# A nanobody against a Streptomyces carboxypeptidase-like regulatory domain-containing protein

Target sequence: MGSGALRKSTEAEPQAAYASAEGAPAPVPATSGPSIDGQVRDAEGTGVDGATLTLISQTGRQLGRTVTRSDGWYSMPTPGSGSYVLTAAADGHQPRAATLEVGEEPLAYDVLLAGTSGPDDEDVSRAR

Starting nanobody, numbered sequentially like the target: QVQLVESGGGSVQAGGSLRLSCAASGYTGSIYRMAWFRQAPGKGDERVAVIDIKTGSTNYADSVKGRFTISQDNAKNTVYLQMNSLKPEDTALYYCASQNRSGEFVTKYNWGQGTQVTVSS

Predicted complex (target, then binder):
């Protein structure tokens, strides 16, 4: 077992996750599944109070919602193994979304929210 | 890799106290976060306490707030869960978790094997 068992690659999350399948199951929120846990942080690394996280099924159904408190911590129950979209939004920040593959164990996911004055290449000093 | 070994579980009457320990070994120098989870019979996992190793920031599940305290050793290789005023609903397998880096990307926790806590009325 080498020290390389943990990869520290900079690969980005996949951008295009598909879940256009139909036939969403009716009794979705079974709370006995593994959780998604983490912290919402701003660009300075500070926890974001009042960020809203929403868990969405592959068919677009909202499965759960939570709001961070001081220090930005959250815990989001899931109904079980599967693919989900987790969104995060807070005033003054650009919303984020990620597709998360949840297995049999709780999953760690921290969210970085950028400010709404993000890069606007065409409007800022012709810097193209 | 990190190995986590829990201890301190057992049986206790309601109102009693237990202290759980989680000793980390192996590649511990970059541990960013330590947490305690529990799984009660027929229920999903619940993160009961978490500590950010660098800042000391802690967070607790509402079900244990005021009764449980997570703390760390000066060496930062061991965390504790002090469990006071135990109730029968605190009966669960308690297990320790670590996370070695902070990041936006999804990461897996490193897990211990767990220690059983049983609270009888």
């Amino acid at each position: 077992m080498g020290s390389g068992a943990l990869r520290k690659s900079t690969e980005a999350e996949p951008q295009a996750a598909y879940a256009s399948a139909e036939g969403a199951p009716a009794p979705v929120p079974a709370t006995s599944g593994p959780s998604i846990d983490g912290q919402v942080r701003d660009a300075e690394g500070t926890g974001v109070d009042g960020a809203t996280l929403t868990l969405i099924s592959q068919t677009g159904r909202q499965l759960g919602r939570t709001v961070t408190r001081s220090d930005g911590w959250y815990s989001m129950p899931t109904p079980g193994s599967g693919s989900y979209v987790l969104t995060a939004a807070a005033d003054g920040h650009q919303p984020r979304a990620a597709t998360l593959e949840v297995g049999e164990e709780p999953l760690a996911y921290d969210v970085l929210l950028a400010g709404t004055s993000g890069p606007d290449d065409e409007d800022v000093s012709r810097a193209r | 890799q990190v190995q986590l070994v829990e201890s301190g579980g057992g049986s206790v009457q309601a109102g009693g106290s237990l202290r759980l320990s989680c000793a980390a070994s192996g590649y511990t120098g970059s541990i960013y976060r330590m947490a305690w989870f529990r799984q009660a019979p027929g229920k999903g996992d619940e993160r009961v306490a978490v500590i950010d190793i660098k800042t000391g920031s802690t967070n607790y599940a509402d079900s244990v707030k005021g009764r449980f305290t997570i703390s760390q050793d000066n060496a930062k290789n061991t965390v504790y869960l002090q469990m006071n005023s135990l109730k029968p609903e605190d009966t669960a397998l308690y297990y320790c978790a670590s996370q070695n880096r902070s990041g936006e990307f999804v990461t897996k926790y490193n897990w211990g094997q767990g220690t059983q806590v049983t609270v009888s009325s």

All structures and binding outcomes below were computed predictions, not measurements.

## The CDR3 and CDR2 loops

The first variant carried N100G, at a CDR3 asparagine with no steady target contact. The modeled complex suggested tighter binding than at the start, and this became the working design. Gly100 made no steady contact either, but the pose shifted. Binder Val106 left target Leu107 and gained Ala108 and Asp110, binder Thr107 lost its backbone hydrogen bond to target Ala108, and binder Arg101 approached the like-charged target Arg41. The benefit may have come indirectly, through loop shape.

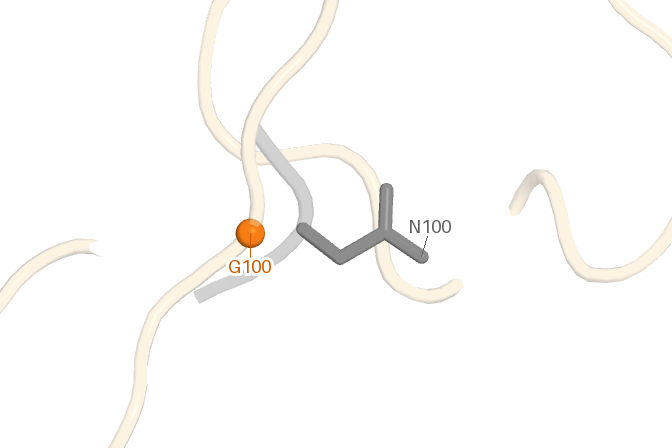
N100G, with the old binder laid onto the new pose and no target residue near enough to draw; close-ups show old side chains in gray, new ones in orange and target residues in blue. Dashes in these pictures mark polar contacts in a single prediction; the text follows the consensus of the predictions, so the two can differ.

S57R replaced a CDR2 serine that hydrogen-bonded to target Asp71 and Trp73. With it applied, predicted binding weakened greatly, and the working design was kept. The variant could not be placed reliably on the target. Arginine may have been too long for a spot that suited a short hydroxyl side chain.

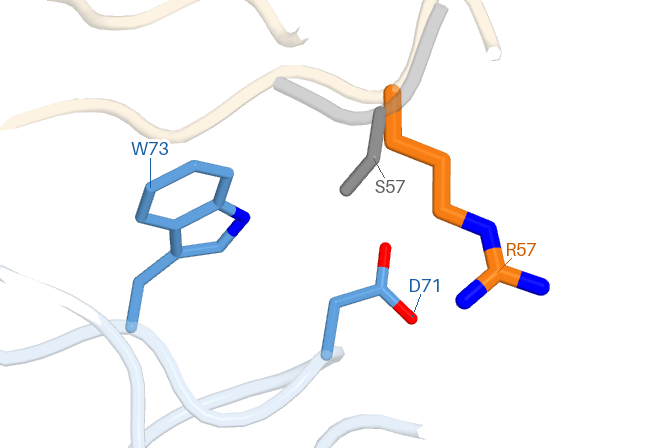
S57R, laid onto the earlier pose, with target Asp71 and Trp73.

M34I, G103S and V106T came together. Of the old binder residues, only Val106 had steady contacts, packing against target Ala108 and Asp110. Predicted binding improved, and all three mutations were carried forward. In a shifted pose, Thr106 lay against target Leu107 and Tyr109, while Ile34 and Ser103 formed no lasting contacts. Binder Tyr32 gained a hydrogen bond to target Arg41, and binder Phe105 gained packing on target Tyr109 and a backbone hydrogen bond to Asp110, although binder Glu104 left target Leu112. CDR3 may have settled better along the target strand, but no single mutation could be credited.

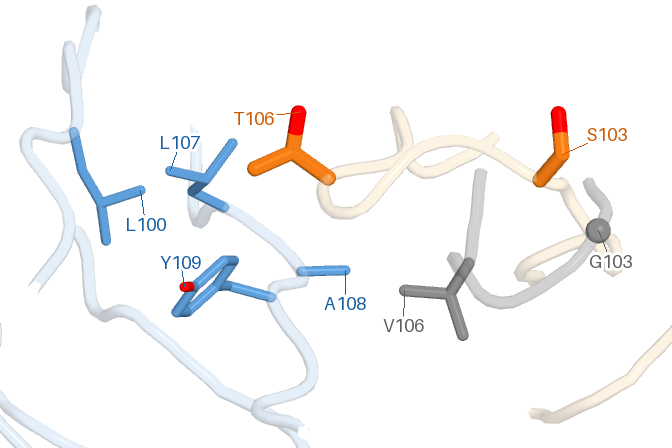
V106T and G103S, with the old binder laid onto the new pose, beside target Leu100, Leu107, Ala108 and Tyr109.

G100P revisited the CDR3 glycine, which had no steady target partner. The mutation was predicted to enhance affinity and joined the working design. Pro100 also lacked a partner, so contacts did not explain the gain. Glycine frees the backbone and proline restricts it, so stiffness alone could not account for both steps at this position. Each may have accommodated a useful bend better than asparagine did.

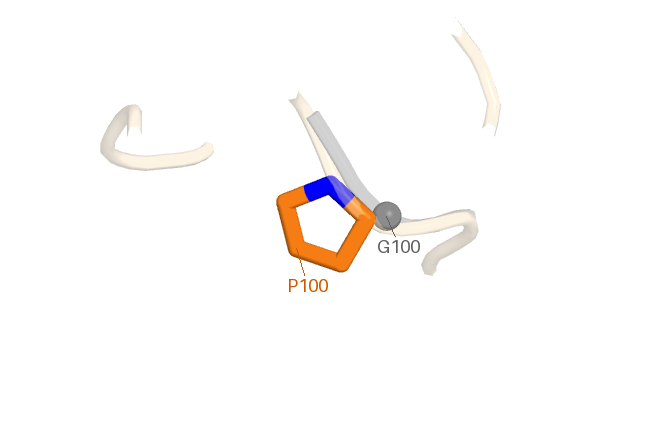
G100P, with no target residue close enough to draw.

## Along the target strand around Ala108

Y32V, T106S and T107D altered CDR1 and CDR3. Binder Tyr32 hydrogen-bonded to target Arg41, Thr106 packed against target Leu107 and Tyr109, and Thr107 had regained its backbone bond to target Ala108. The modeled interaction lost much of its strength against the working design, and the variant was dropped. The pose shifted, and Ser106 and Asp107 kept their predecessors' contacts, but Val32 lost hold of the target. The missing tyrosine hydroxyl was a plausible cause, as was added negative charge near an acidic stretch of the target.

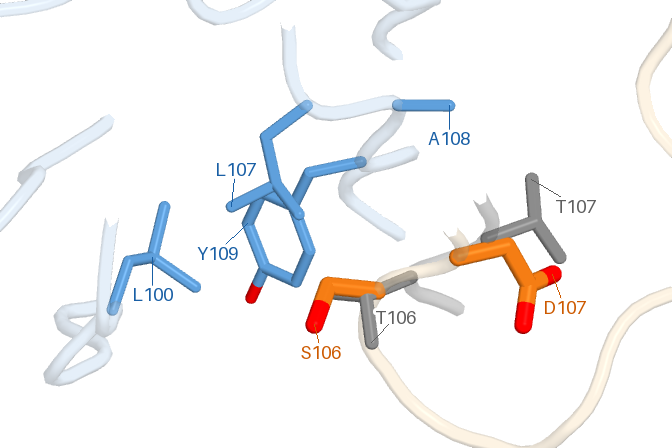
T106S and T107D with target Leu100, Leu107, Ala108 and Tyr109.

The next variant combined D52N, T107E and K108E. Binder Asp52 only grazed target Arg41 and Trp73, Thr107 made its backbone bond to target Ala108, and Lys108 had no steady contact. Carrying these, the binder was expected to attach far less firmly, and none was kept. No dependable pose emerged. The new glutamates might have been repelled by target Glu105 and Asp110, though their effect could not be separated from that of D52N.

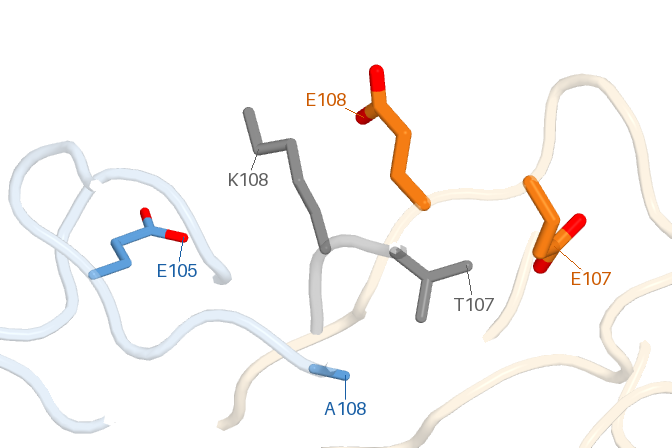
K108E and T107E, laid onto the earlier pose, with target Glu105 and Ala108.

Y109M replaced the binder's Tyr109, which rested on target Pro106 and Ala108. The model suggested looser binding, so tyrosine stayed. Met109 touched both residues and also target Leu107, but the pose moved. Binder Gln99 traded packing on target Ala108 for a hydrogen bond to the backbone of Asp37, and binder Phe105 came off the target's Tyr109. A flat, rigid ring probably supported this arrangement better than a flexible chain with more neighbors.

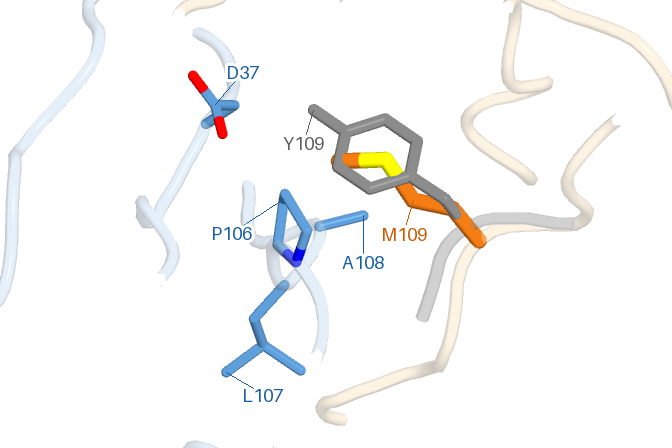
Y109M, with the old binder laid onto the new pose, beside target Asp37, Pro106, Leu107 and Ala108.

## The Trp73 patch and the neighboring strands

S57R was tried again on the updated working design, where Ser57 still hydrogen-bonded to target Asp71 and Trp73. Predicted binding weakened, and the mutation was set aside. This time Arg57 could be placed, packing against Asp71 and forming a salt bridge with it, but the bond to Trp73 was gone. The charge pair apparently did not make up for serine's close fit to both partners.

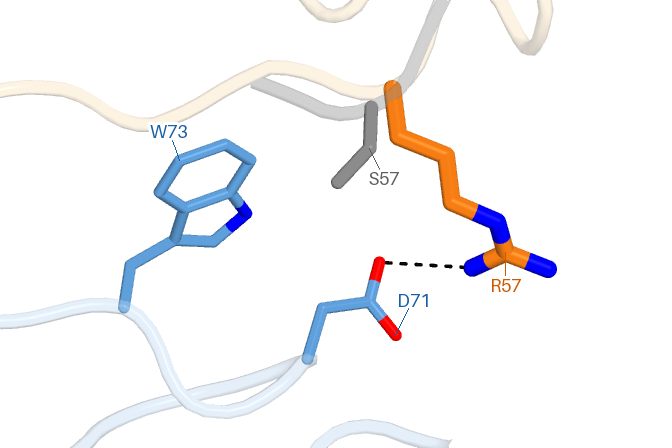
S57R with target Asp71 and Trp73.

S57H, T58F and T107V changed that same serine, the binder's Thr58, which brushed target Trp73, and its Thr107, backbone-bonded to target Ala108. Predicted binding was sharply reduced, and the working design stood. The model found no trustworthy placement. Adjacent rings may have crowded CDR2, but the valine could also have contributed.

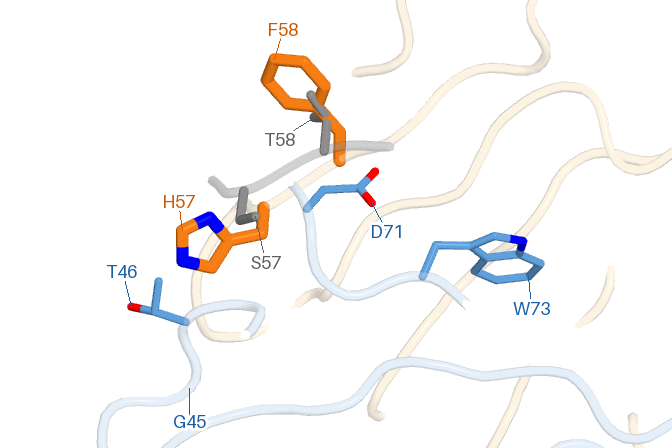
S57H and T58F with target Gly45, Thr46, Asp71 and Trp73.

F105T replaced a CDR3 phenylalanine lying against target Tyr109. It was predicted to be roughly neutral for affinity and was not adopted. Thr105 packed against the same tyrosine, suggesting that this contact did not require an aromatic ring.

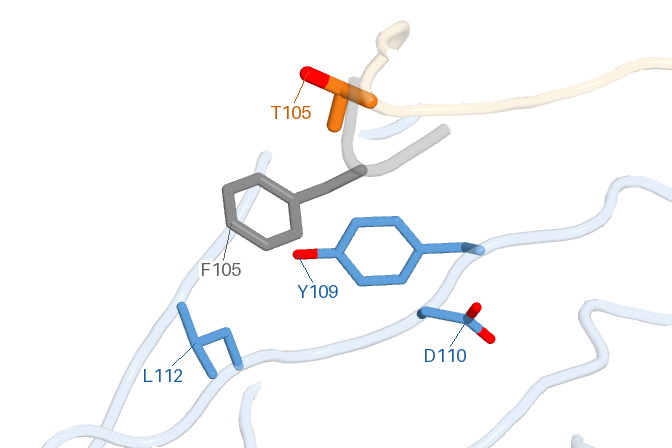
F105T with target Tyr109, Asp110 and Leu112.

S57V exchanged the serine bonded to target Asp71 and Trp73 for a small nonpolar residue. The computed interaction was far weaker than the working design's, so serine remained. Val57 merely skimmed Trp73, with no hydrogen bonds. Together with the arginine variants, this suggested that the site needed both compactness and a hydrogen-bonding group.

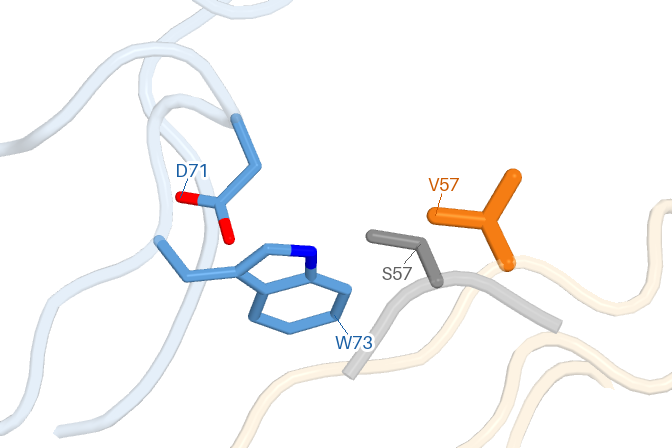
S57V with target Asp71 and Trp73.

R33L, N59H and T107V were introduced together. Binder Arg33 packed against target Gln39 and Trp73, hydrogen-bonded to Gln39 and formed a salt bridge with Asp110, despite lying near the positive Arg41. Binder Asn59 rested on target Trp73, and Thr107 made its backbone bond to target Ala108. This binder was expected to attach much less firmly and was discarded. In a different pose, Leu33 scarcely reached Gln39 and Arg41, His59 packed on and hydrogen-bonded to Trp73, and Val107 lay against Asp110 instead of bonding to Ala108. Losing the arginine's network was a likely contributor, although this variant did not isolate it.

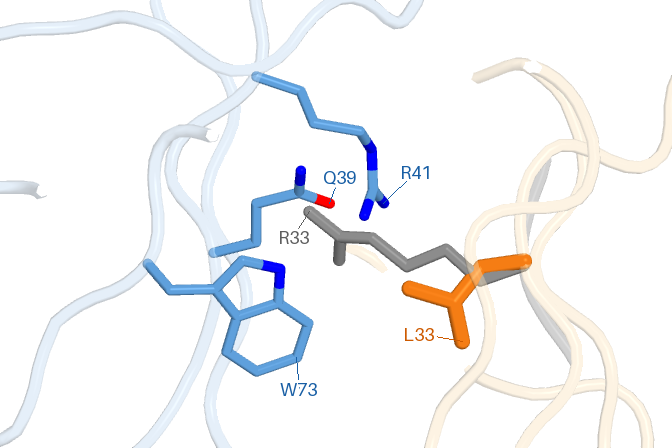
R33L, with the old binder laid onto the new pose, beside target Gln39, Arg41 and Trp73.

T107W changed only the CDR3 threonine whose backbone paired with target Ala108. The modeled complex suggested much looser binding, and threonine was retained. Trp107 preserved the backbone bond, so the contacts did not explain the loss. The bulky ring may have been hard to accommodate there.

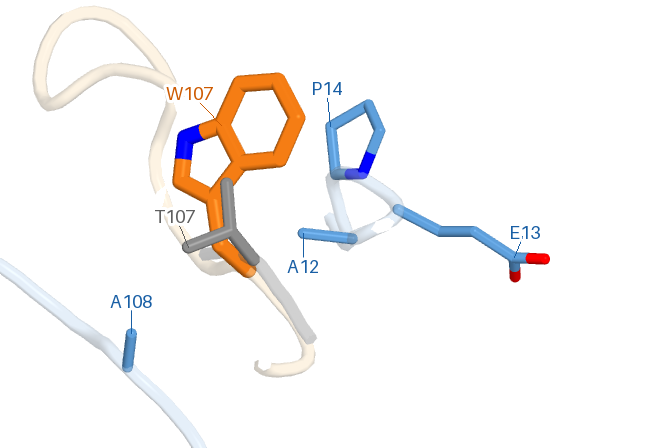
T107W with target Ala12, Glu13, Pro14 and Ala108.

T58A trimmed the CDR2 threonine that lightly touched target Trp73. Predicted binding persisted about unchanged, and the working design stayed as it was. Ala58 touched Trp73 just as lightly, so threonine's extra atoms probably contributed little.

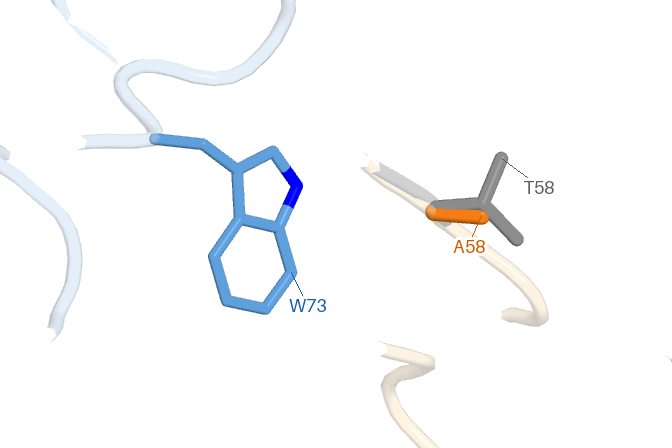
T58A with target Trp73.

R33K kept the positive charge of the CDR1 arginine that engaged target Gln39, Trp73 and Asp110. Predicted binding fell steeply, and arginine stayed. The variant had no reliable pose. Charge alone seemed insufficient, probably because lysine lacks the flat guanidinium group that can pack and donate hydrogen bonds in several directions at once.

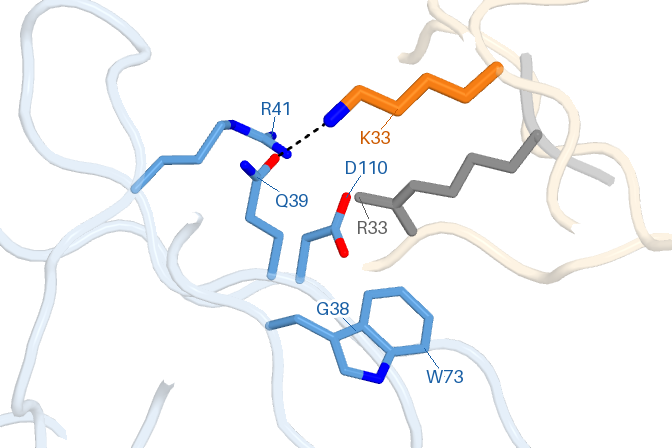
R33K with target Gly38, Gln39, Arg41, Trp73 and Asp110.

## The interface as a whole

The best design was the one reached with G100P. It differed from the start by M34I, N100P, G103S and V106T, and was predicted to bind far better, with a confidently modeled interface.

Final sequence: QVQLVESGGGSVQAGGSLRLSCAASGYTGSIYRIAWFRQAPGKGDERVAVIDIKTGSTNYADSVKGRFTISQDNAKNTVYLQMNSLKPEDTALYYCASQPRSSEFTTKYNWGQGTQVTVSS

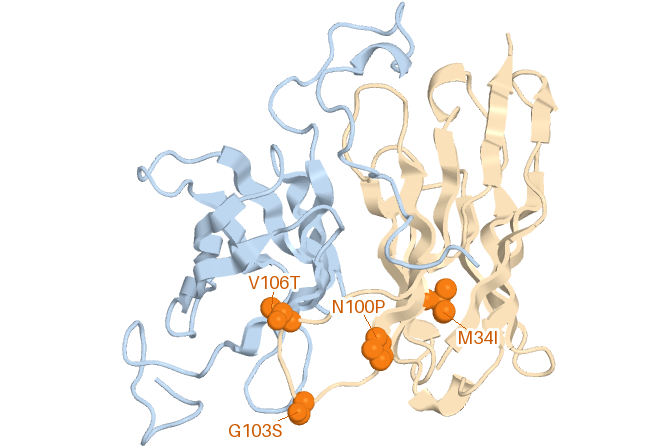
The final complex, with the target in pale blue, the binder in pale orange and side chains that differ from the start as orange spheres.

Around target Trp73, the predictions favored arginine at binder position 33, reaching Gln39 and Asp110, and a small hydroxyl side chain at 57, bonding to Asp71 and Trp73. Binder Tyr32, bonded to target Arg41, also appeared worth keeping, though it was never changed alone.

Along the target stretch from Pro106 to Asp110, they favored an aromatic ring at binder position 109 and threonine at 107. Thr106 came with a beneficial group of mutations, and proline was preferred at 100 despite making no steady contact. Position 105 tolerated threonine, and position 58 in CDR2 tolerated alanine.

The binder's framework also contributed, but went untested. Phe37 and Arg47 packed against target Asp37, Asp45 paired with target Arg7 and Lys8, Asp62 paired with target Arg69, and Trp111 engaged target Glu105 and Pro106.

The predictions argued against lysine at binder position 33, long or nonpolar side chains at 57, tryptophan at 107 and methionine at 109. Less certainly, since they were tried only in combinations, they also disfavored acidic residues at 107 and 108.